Engineer: A tryptophan sits among leucines, phenylalanines and arginines on a largely helical face of our target, serine acetyltransferase from Bacillota.

The target sequence is MSVRQQIIDYSKGDHLGLFWRLFAWRSRTASRRLRAVQTFFLNRSARRHGGYIGKDAAFAGRPMLPHGLHGIYISRYARIGADCCIYQNVTIGEVDRAAPQIRDHCLIGAGAVLVGGITVGDYAKIGAGAVVCFDVPAHATVVAQQPRVIVREEEP

The starting binder is GEDDEVDERDLEEMARELESFLREILSDPEDRELAEELFAEFGDVLASFVASGDSADARVGSALLEVLERVEGEFRRQ

Computed backbone of the complex, before any changes:
């Protein structure tokens, strides 16, 4: 067991170790019917942890999930590089069967929404709450638009 | 036809893969809590396959449940 793997399991704060072991096992399984059983289990497990990861989503390594799977949705078409950190309530969604291709060492802030067949380059940082439907260059930081404050007058 | 059936070779391969995975999890003493969850959750899922209206799924569920129960029995005896 690698030291890195132990650190990742510890940092998750809940028992996602089984989830990721099953996910990896499914990714290397050729039997169609065995994959169906594995998928059924993974969906049940993800729902108990408040999230979802599509069965064909590809990960170059286990992502850092500081708050587990809570509120996370990852499309089956997504590709996620090594050493990425994904906070809670992140959506990595598809448009027309294309989903984000996220490279290595990316940080994806809480509540961010990434959709469509976009590319997010190495070391990109996606700010909390950002909505990203465009390619992000390597080493870039995307920040959410500052919300507007609208103060309504009381009626006379 | 033959493509609609699950042949015995496929069942044996699936059983071997499941057993290998279970024993991998059980090889680490720190994974005991994972093993308890695994037996319970996989048991529920496989029981659903056994109760399925699809005969091929039922055969797969039965074959895999037999492996799960055997490995679980060995684990609880040590």
């Amino acid at each position: 067991m690698s030291v890195r793997q132990q650190i990742i399991d510890y940092s998750k704060g809940d028992h996602l170790g089984l989830f990721w072991r099953l996910f990896a096992w499914r990714s290397r399984t050729a039997s169609r019917r065995l994959r169906a059983v594995q998928t059924f289990f993974l969906n049940r497990s993800a729902r108990r942890h408040g999230g979802y990861i599509g069965k064909d989503a590809a990960f170059a390594g286990r992502p850092m999930l500081p708050h587990g799977l809570h509120g996370i949705y990852i499309s089956r078409y997504a590709r996620i590089g090594a050493d990425c950190c994904i906070y809670q309530n992140v959506t990595i969604g598809e448009v027309d069967r294309a989903a984000p291709q996220i490279r290595d060492h990316c940080l994806i802030g809480a509540g961010a929404v990434l959709v469509g067949g976009i590319t997010v380059g190495d070391y990109a940082k996606i700010g909390a709450g950002a909505v990203v439907c465009f390619d992000v260059p390597a080493h870039a930081t995307v920040v959410a638009q500052q919300p507007r404050v609208i103060v309504r007058e009381e009626e006379p | 036809g033959e493509d609609d059936e699950v042949d015995e070779r496929d069942l044996e391969e699936m059983a071997r893969e499941l057993e290998s995975f279970l024993r991998e999890i059980l090889s680490d003493p720190e994974d005991r809590e994972l093993a308890e969850e695994l037996f319970a959750e996989f048991g529920d899922v496989l029981a659903s396959f056994v109760a399925s209206g699809d005969s091929a799924d039922a055969r797969v569920g039965s074959a895999l449940l037999e492996v799960l129960e055997r490995v679980e029995g060995e684990f609880r005896r040590q």

How do they meet?

Analyst: Binder helix 1 covers that tryptophan, target W25, while helix 2 lies against target L18, F40 and F41. Acidic binder residues pair with the surrounding arginines. All structures and effects on binding here are computed predictions, not measurements.

Engineer: With that design as the reference, what does E41W do?

Analyst: The predicted effect is negative. In helix 2, binder E41 touches target F41 and forms salt bridges with R44 and R48. The mutant has no reliable pose; perhaps tryptophan is too bulky there.

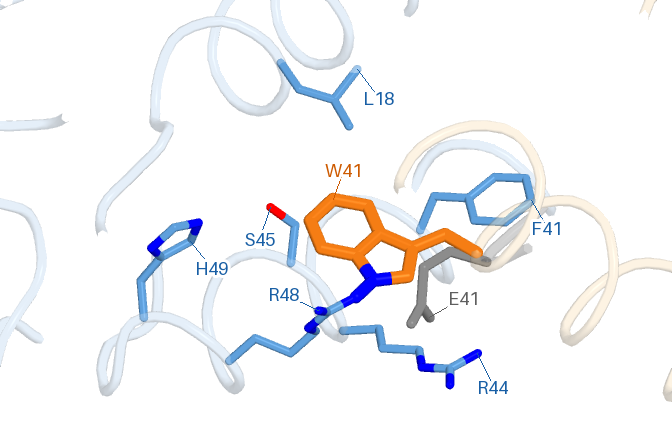
E41W near target F41, R44 and R48, with the old side chain gray, the new one orange and target residues blue. These views use one predicted model apiece and draw its polar contacts as dashes; a bond that most other predictions lack is treated as absent in the text.

Engineer: What about F21Y with D28V?

Analyst: The pair is predicted to be very harmful. Binder F21, in helix 1, nestles against target R21, L22 and W25, while the binder's loop residue D28 grazes R21. Burying a hydroxyl may be costly, but the mutant's placement is uncertain and neither change is isolated.

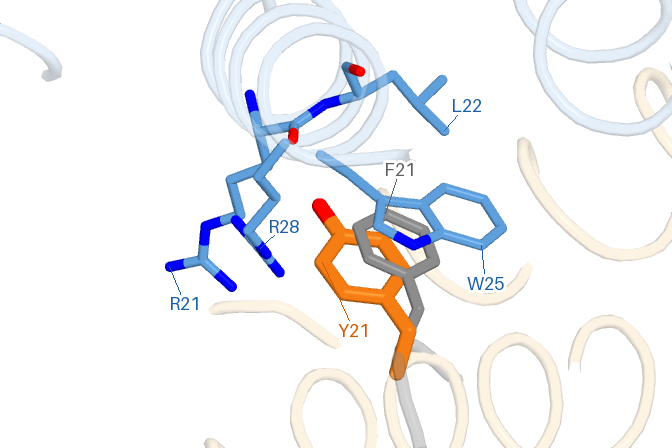
F21Y overlaid on the earlier pose, near target R21, L22 and W25.

Engineer: And E37N with E41R?

Analyst: The predicted effect is strongly negative. Both binder glutamates pair with target R48, and no dependable pose emerges without them. The added arginine plausibly repels that positive patch.

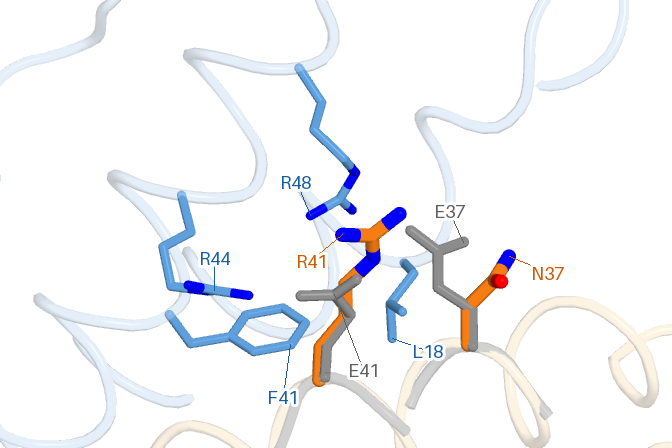
E41R and E37N overlaid on the earlier pose, near target R44 and R48.

Engineer: How do D10E and F42M fare?

Analyst: They are predicted to be helpful, and both enter the reference. Binder D10 has no stable partner, but the longer glutamate reaches from helix 1 to target R33. In helix 2, methionine keeps the contact with target F41 and gives up L22 and W25. Either change could carry the gain.

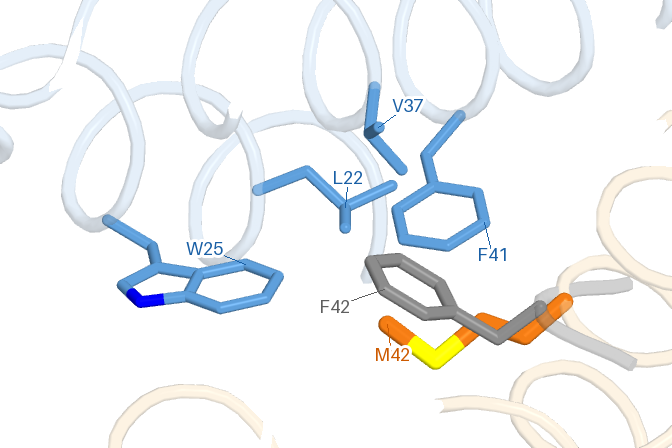
F42M beside target L22, W25 and F41.

Engineer: What happens with E37Q, F49Y and L64I?

Analyst: Together they are predicted to be very harmful, leaving the pose unresolved. In the reference, binder E37 pairs with target R48, binder F49 rests on target V37 and F40, and L64 in binder helix 3 brushes V37. Lost charge or a hydroxyl against that nonpolar patch could be responsible.

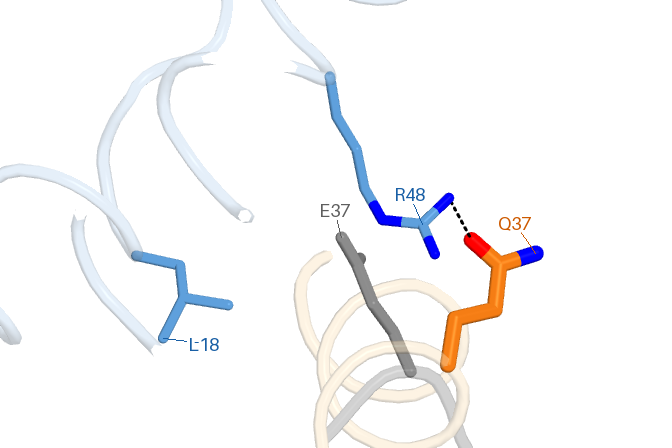
E37Q beside target L18 and R48.

Engineer: And L34E, E41I and D44E, all in helix 2?

Analyst: The predicted effect is positive, making this mutant the reference. Binder L34 touches target G17, whereas glutamate hydrogen-bonds to the target L18 backbone and replaces binder D31 as partner to target R21. Binder I41 trades salt bridges for packing against target F41, R44, S45 and R48, and binder E44 only skims those arginines. Binder E37 also gains a hydrogen bond to target H49. So position 41 can do without charge in this combination, perhaps because arginine stems offer nonpolar surface.

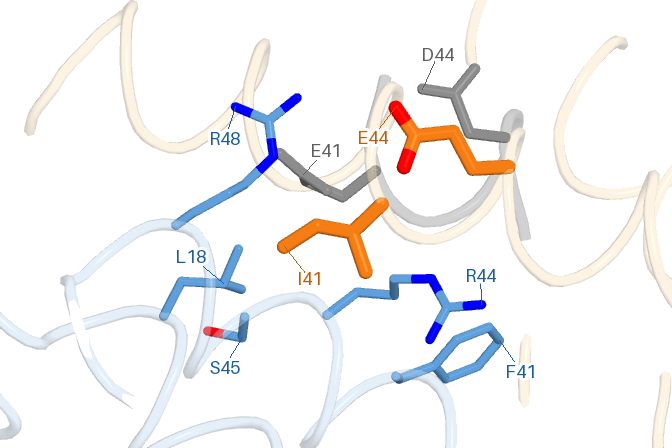
E41I and D44E near target F41, R44, S45 and R48.

Engineer: What comes of E10D, M14Q and F21Y?

Analyst: A strongly negative predicted effect, with no trustworthy pose. These helix 1 changes shorten the acid reaching target R33, make the contact with target R33 and L34 polar, and again add a hydroxyl near target W25. Their shares cannot be separated.

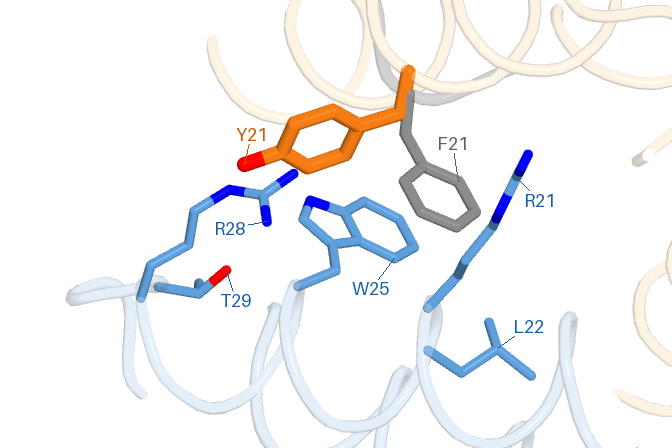
F21Y overlaid on the earlier pose, near target R21, L22, W25 and R28.

Engineer: How about V6I with L38M?

Analyst: This mutant is predicted to be very harmful. The binder loop loses its contact from position 6 to target R33, while methionine in helix 2 reaches beyond target L18 to L22 and F41. The binder shifts, gaining a salt bridge to target R21 but losing those to R33 and R28. Extra local packing may come at the expense of overall fit.

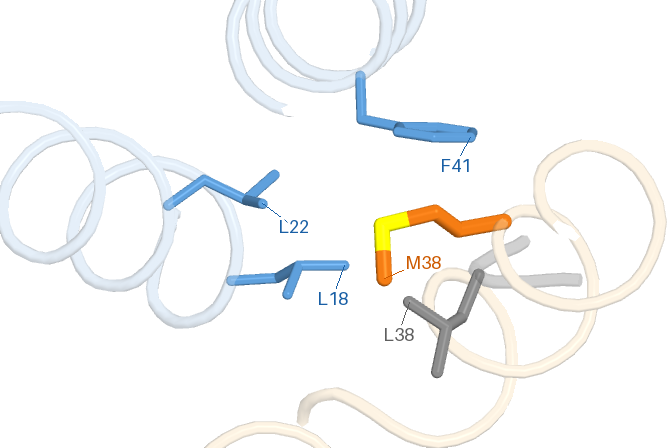
L38M among target L18, L22 and F41.

Engineer: And V6A, M14Q and E24A?

Analyst: The predicted effect is strongly negative, and the mutant cannot be placed reliably. Binder V6 and M14 lean on target R33, and binder E24 pairs with target R28. Weakening packing and charge pairing together probably loosens helix 1.

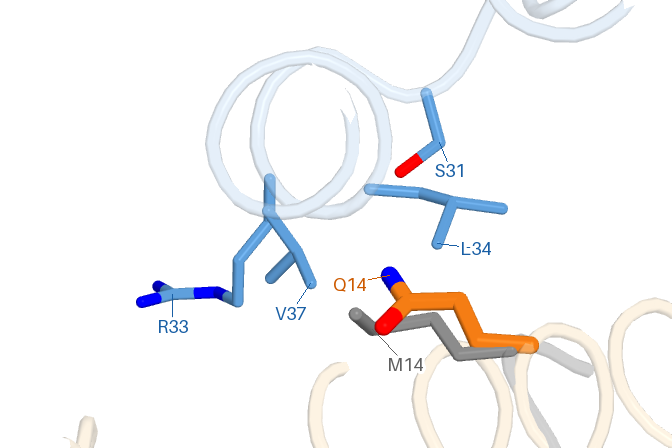
M14Q overlaid on the earlier pose, near target R33 and L34.

Engineer: What do E34V, L46F and V60I do?

Analyst: They are predicted to be highly harmful. Binder positions 46 and 60 still touch target F41 and R33, respectively. Valine still meets target L18 but can neither hydrogen-bond to its backbone nor pair with R21. Binder D28 and D31 take up that arginine, so the lost hydrogen bond or the added bulk may matter more.

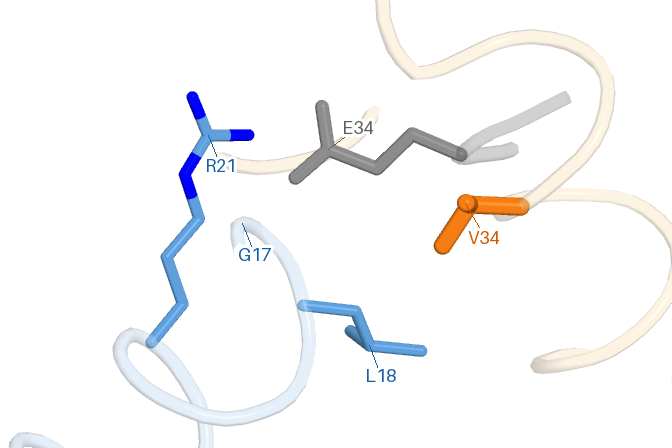
E34V beside target G17, L18 and R21.

Engineer: What about L18F with E24D?

Analyst: The pair is predicted to be harmless but no help, so the reference stays. In helix 1, phenylalanine keeps target W25 and adds F41, while the shorter acid switches from target R28 to R21. Binder E37 loses contacts, including target H49, so gains and losses may cancel.

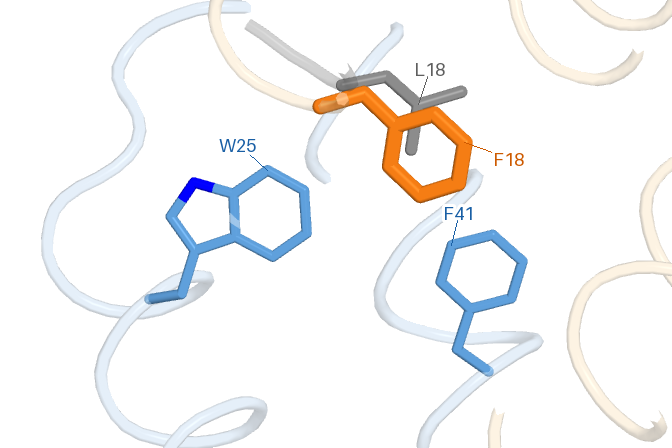
L18F beside target W25 and F41.

Engineer: And D31L?

Analyst: It is predicted to be helpful and joins the reference. Binder D31, in helix 2, has no lasting contact by now, whereas leucine settles against target G17 and R21. Binder E24 and D28 gain salt bridges to that arginine, as does binder E44 to target R44. Leucine seems to supply packing while other acids handle the charge.

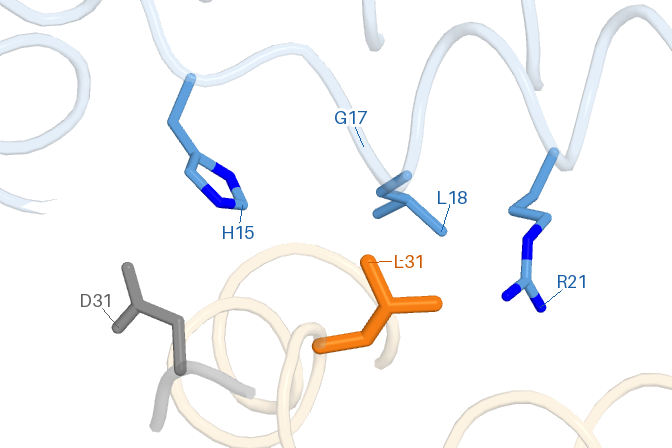
D31L near target G17 and R21, with the old binder overlaid on the new pose.

Engineer: How do A40E, S48E and V50A fare?

Analyst: The predicted effect is neutral, and they are not kept. These helix 2 positions have little or no contact beforehand. Binder E40 and E48 now pair with target R48 and R44, while position 50 stays unengaged. Those arginines already have binder neighbors, which may explain why more salt bridges add little.

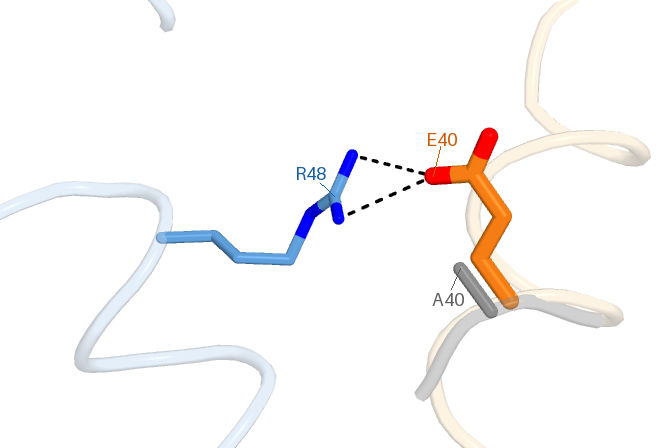
A40E beside target R48.

Engineer: What does I25E do?

Analyst: It is predicted to be harmful. Like isoleucine, glutamate lies against target R21 from helix 1, and it adds a salt bridge. But binder E24 loses its bridges to target R21 and R28, suggesting that the neighboring acids compete.

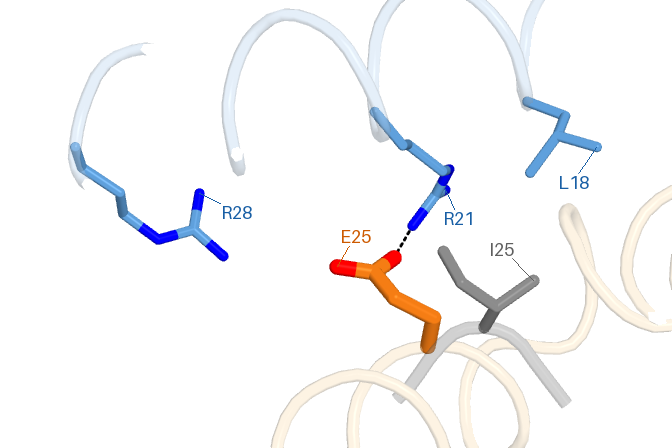
I25E near target L18, R21 and R28.

Engineer: And E17L, E24Q and V45F?

Analyst: The predicted effect is strongly negative, with no settled pose. Binder E17 touches target L34, binder E24 pairs with target R21 and R28, and binder V45 fits against target F40, F41 and R44. Crowding at 45 or lost charge at 24 could explain it.

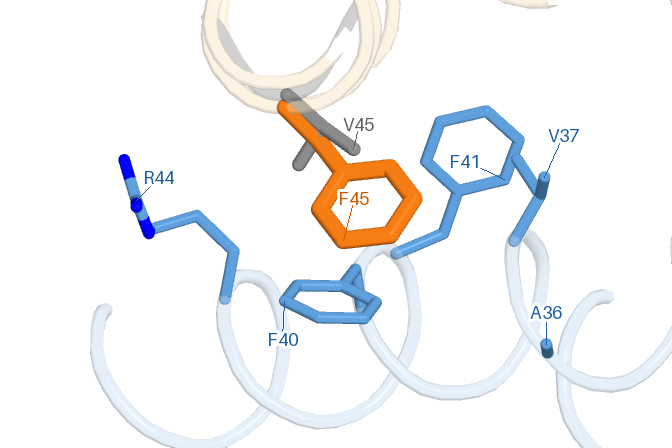
V45F overlaid on the earlier pose, near target F40, F41 and R44.

Engineer: What about V6Q, E37Q and L46Y?

Analyst: They are predicted to be very harmful, and the pose is uncertain. Polar groups enter nonpolar contacts with target R33 and F41, and the acid beside target R48 and H49 loses its charge. No single change can be blamed.

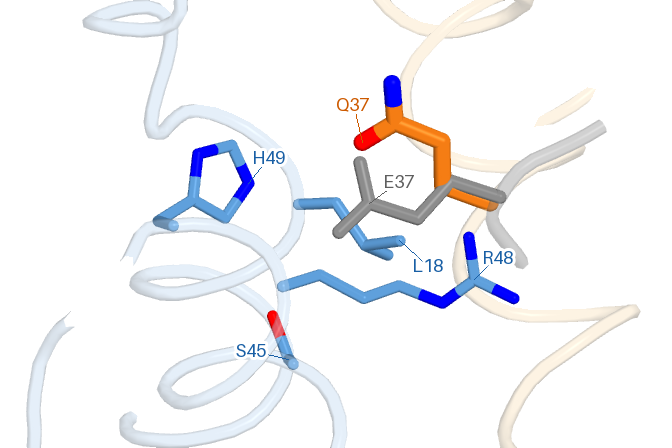
E37Q near target L18, R48 and H49.

Engineer: Which design comes out best?

Analyst: The one carrying D10E, D31L, L34E, E41I, F42M and D44E, predicted to bind far better than the start. Its sequence is GEDDEVDERELEEMARELESFLREILSDPELREEAEELFAIMGEVLASFVASGDSADARVGSALLEVLERVEGEFRRQ

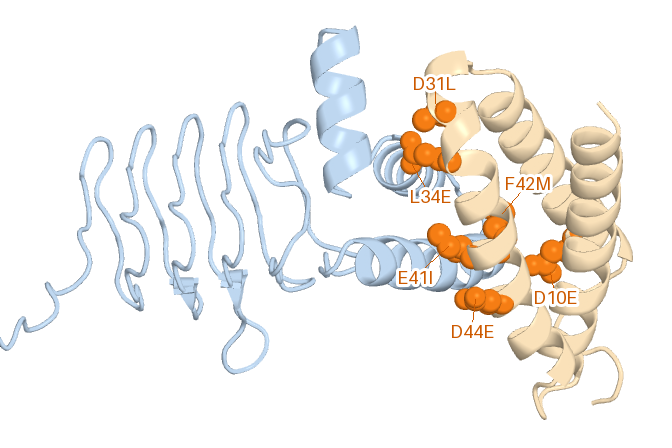
The final complex, with the target pale blue, the binder pale orange and changed side chains as orange spheres.

Engineer: So what does this target want?

Analyst: The predictions favor a nonpolar center: binder L18 and F21 on target W25, and binder I41, M42, V45, L46 and F49 over target F40 and F41. Nonpolar binder I25 and L31 suit target R21, and D31L is the only gain traced to a single change. Around that center they favor well-placed glutamates: binder E10 at target R33, binder E24 at target R21 and R28, binder E34 at the target L18 backbone, and binder E37 at target H49.

On the binder, they disfavor tryptophan at 41 and glutamate at 25. Combined changes also cast doubt on tyrosine at 21, glutamine at 14, arginine at 41, replacing V6, neutralizing 24, 34 or 37, and enlarging 38 or 45. Extra salt bridges to arginines that are already engaged bring no dependable predicted gain.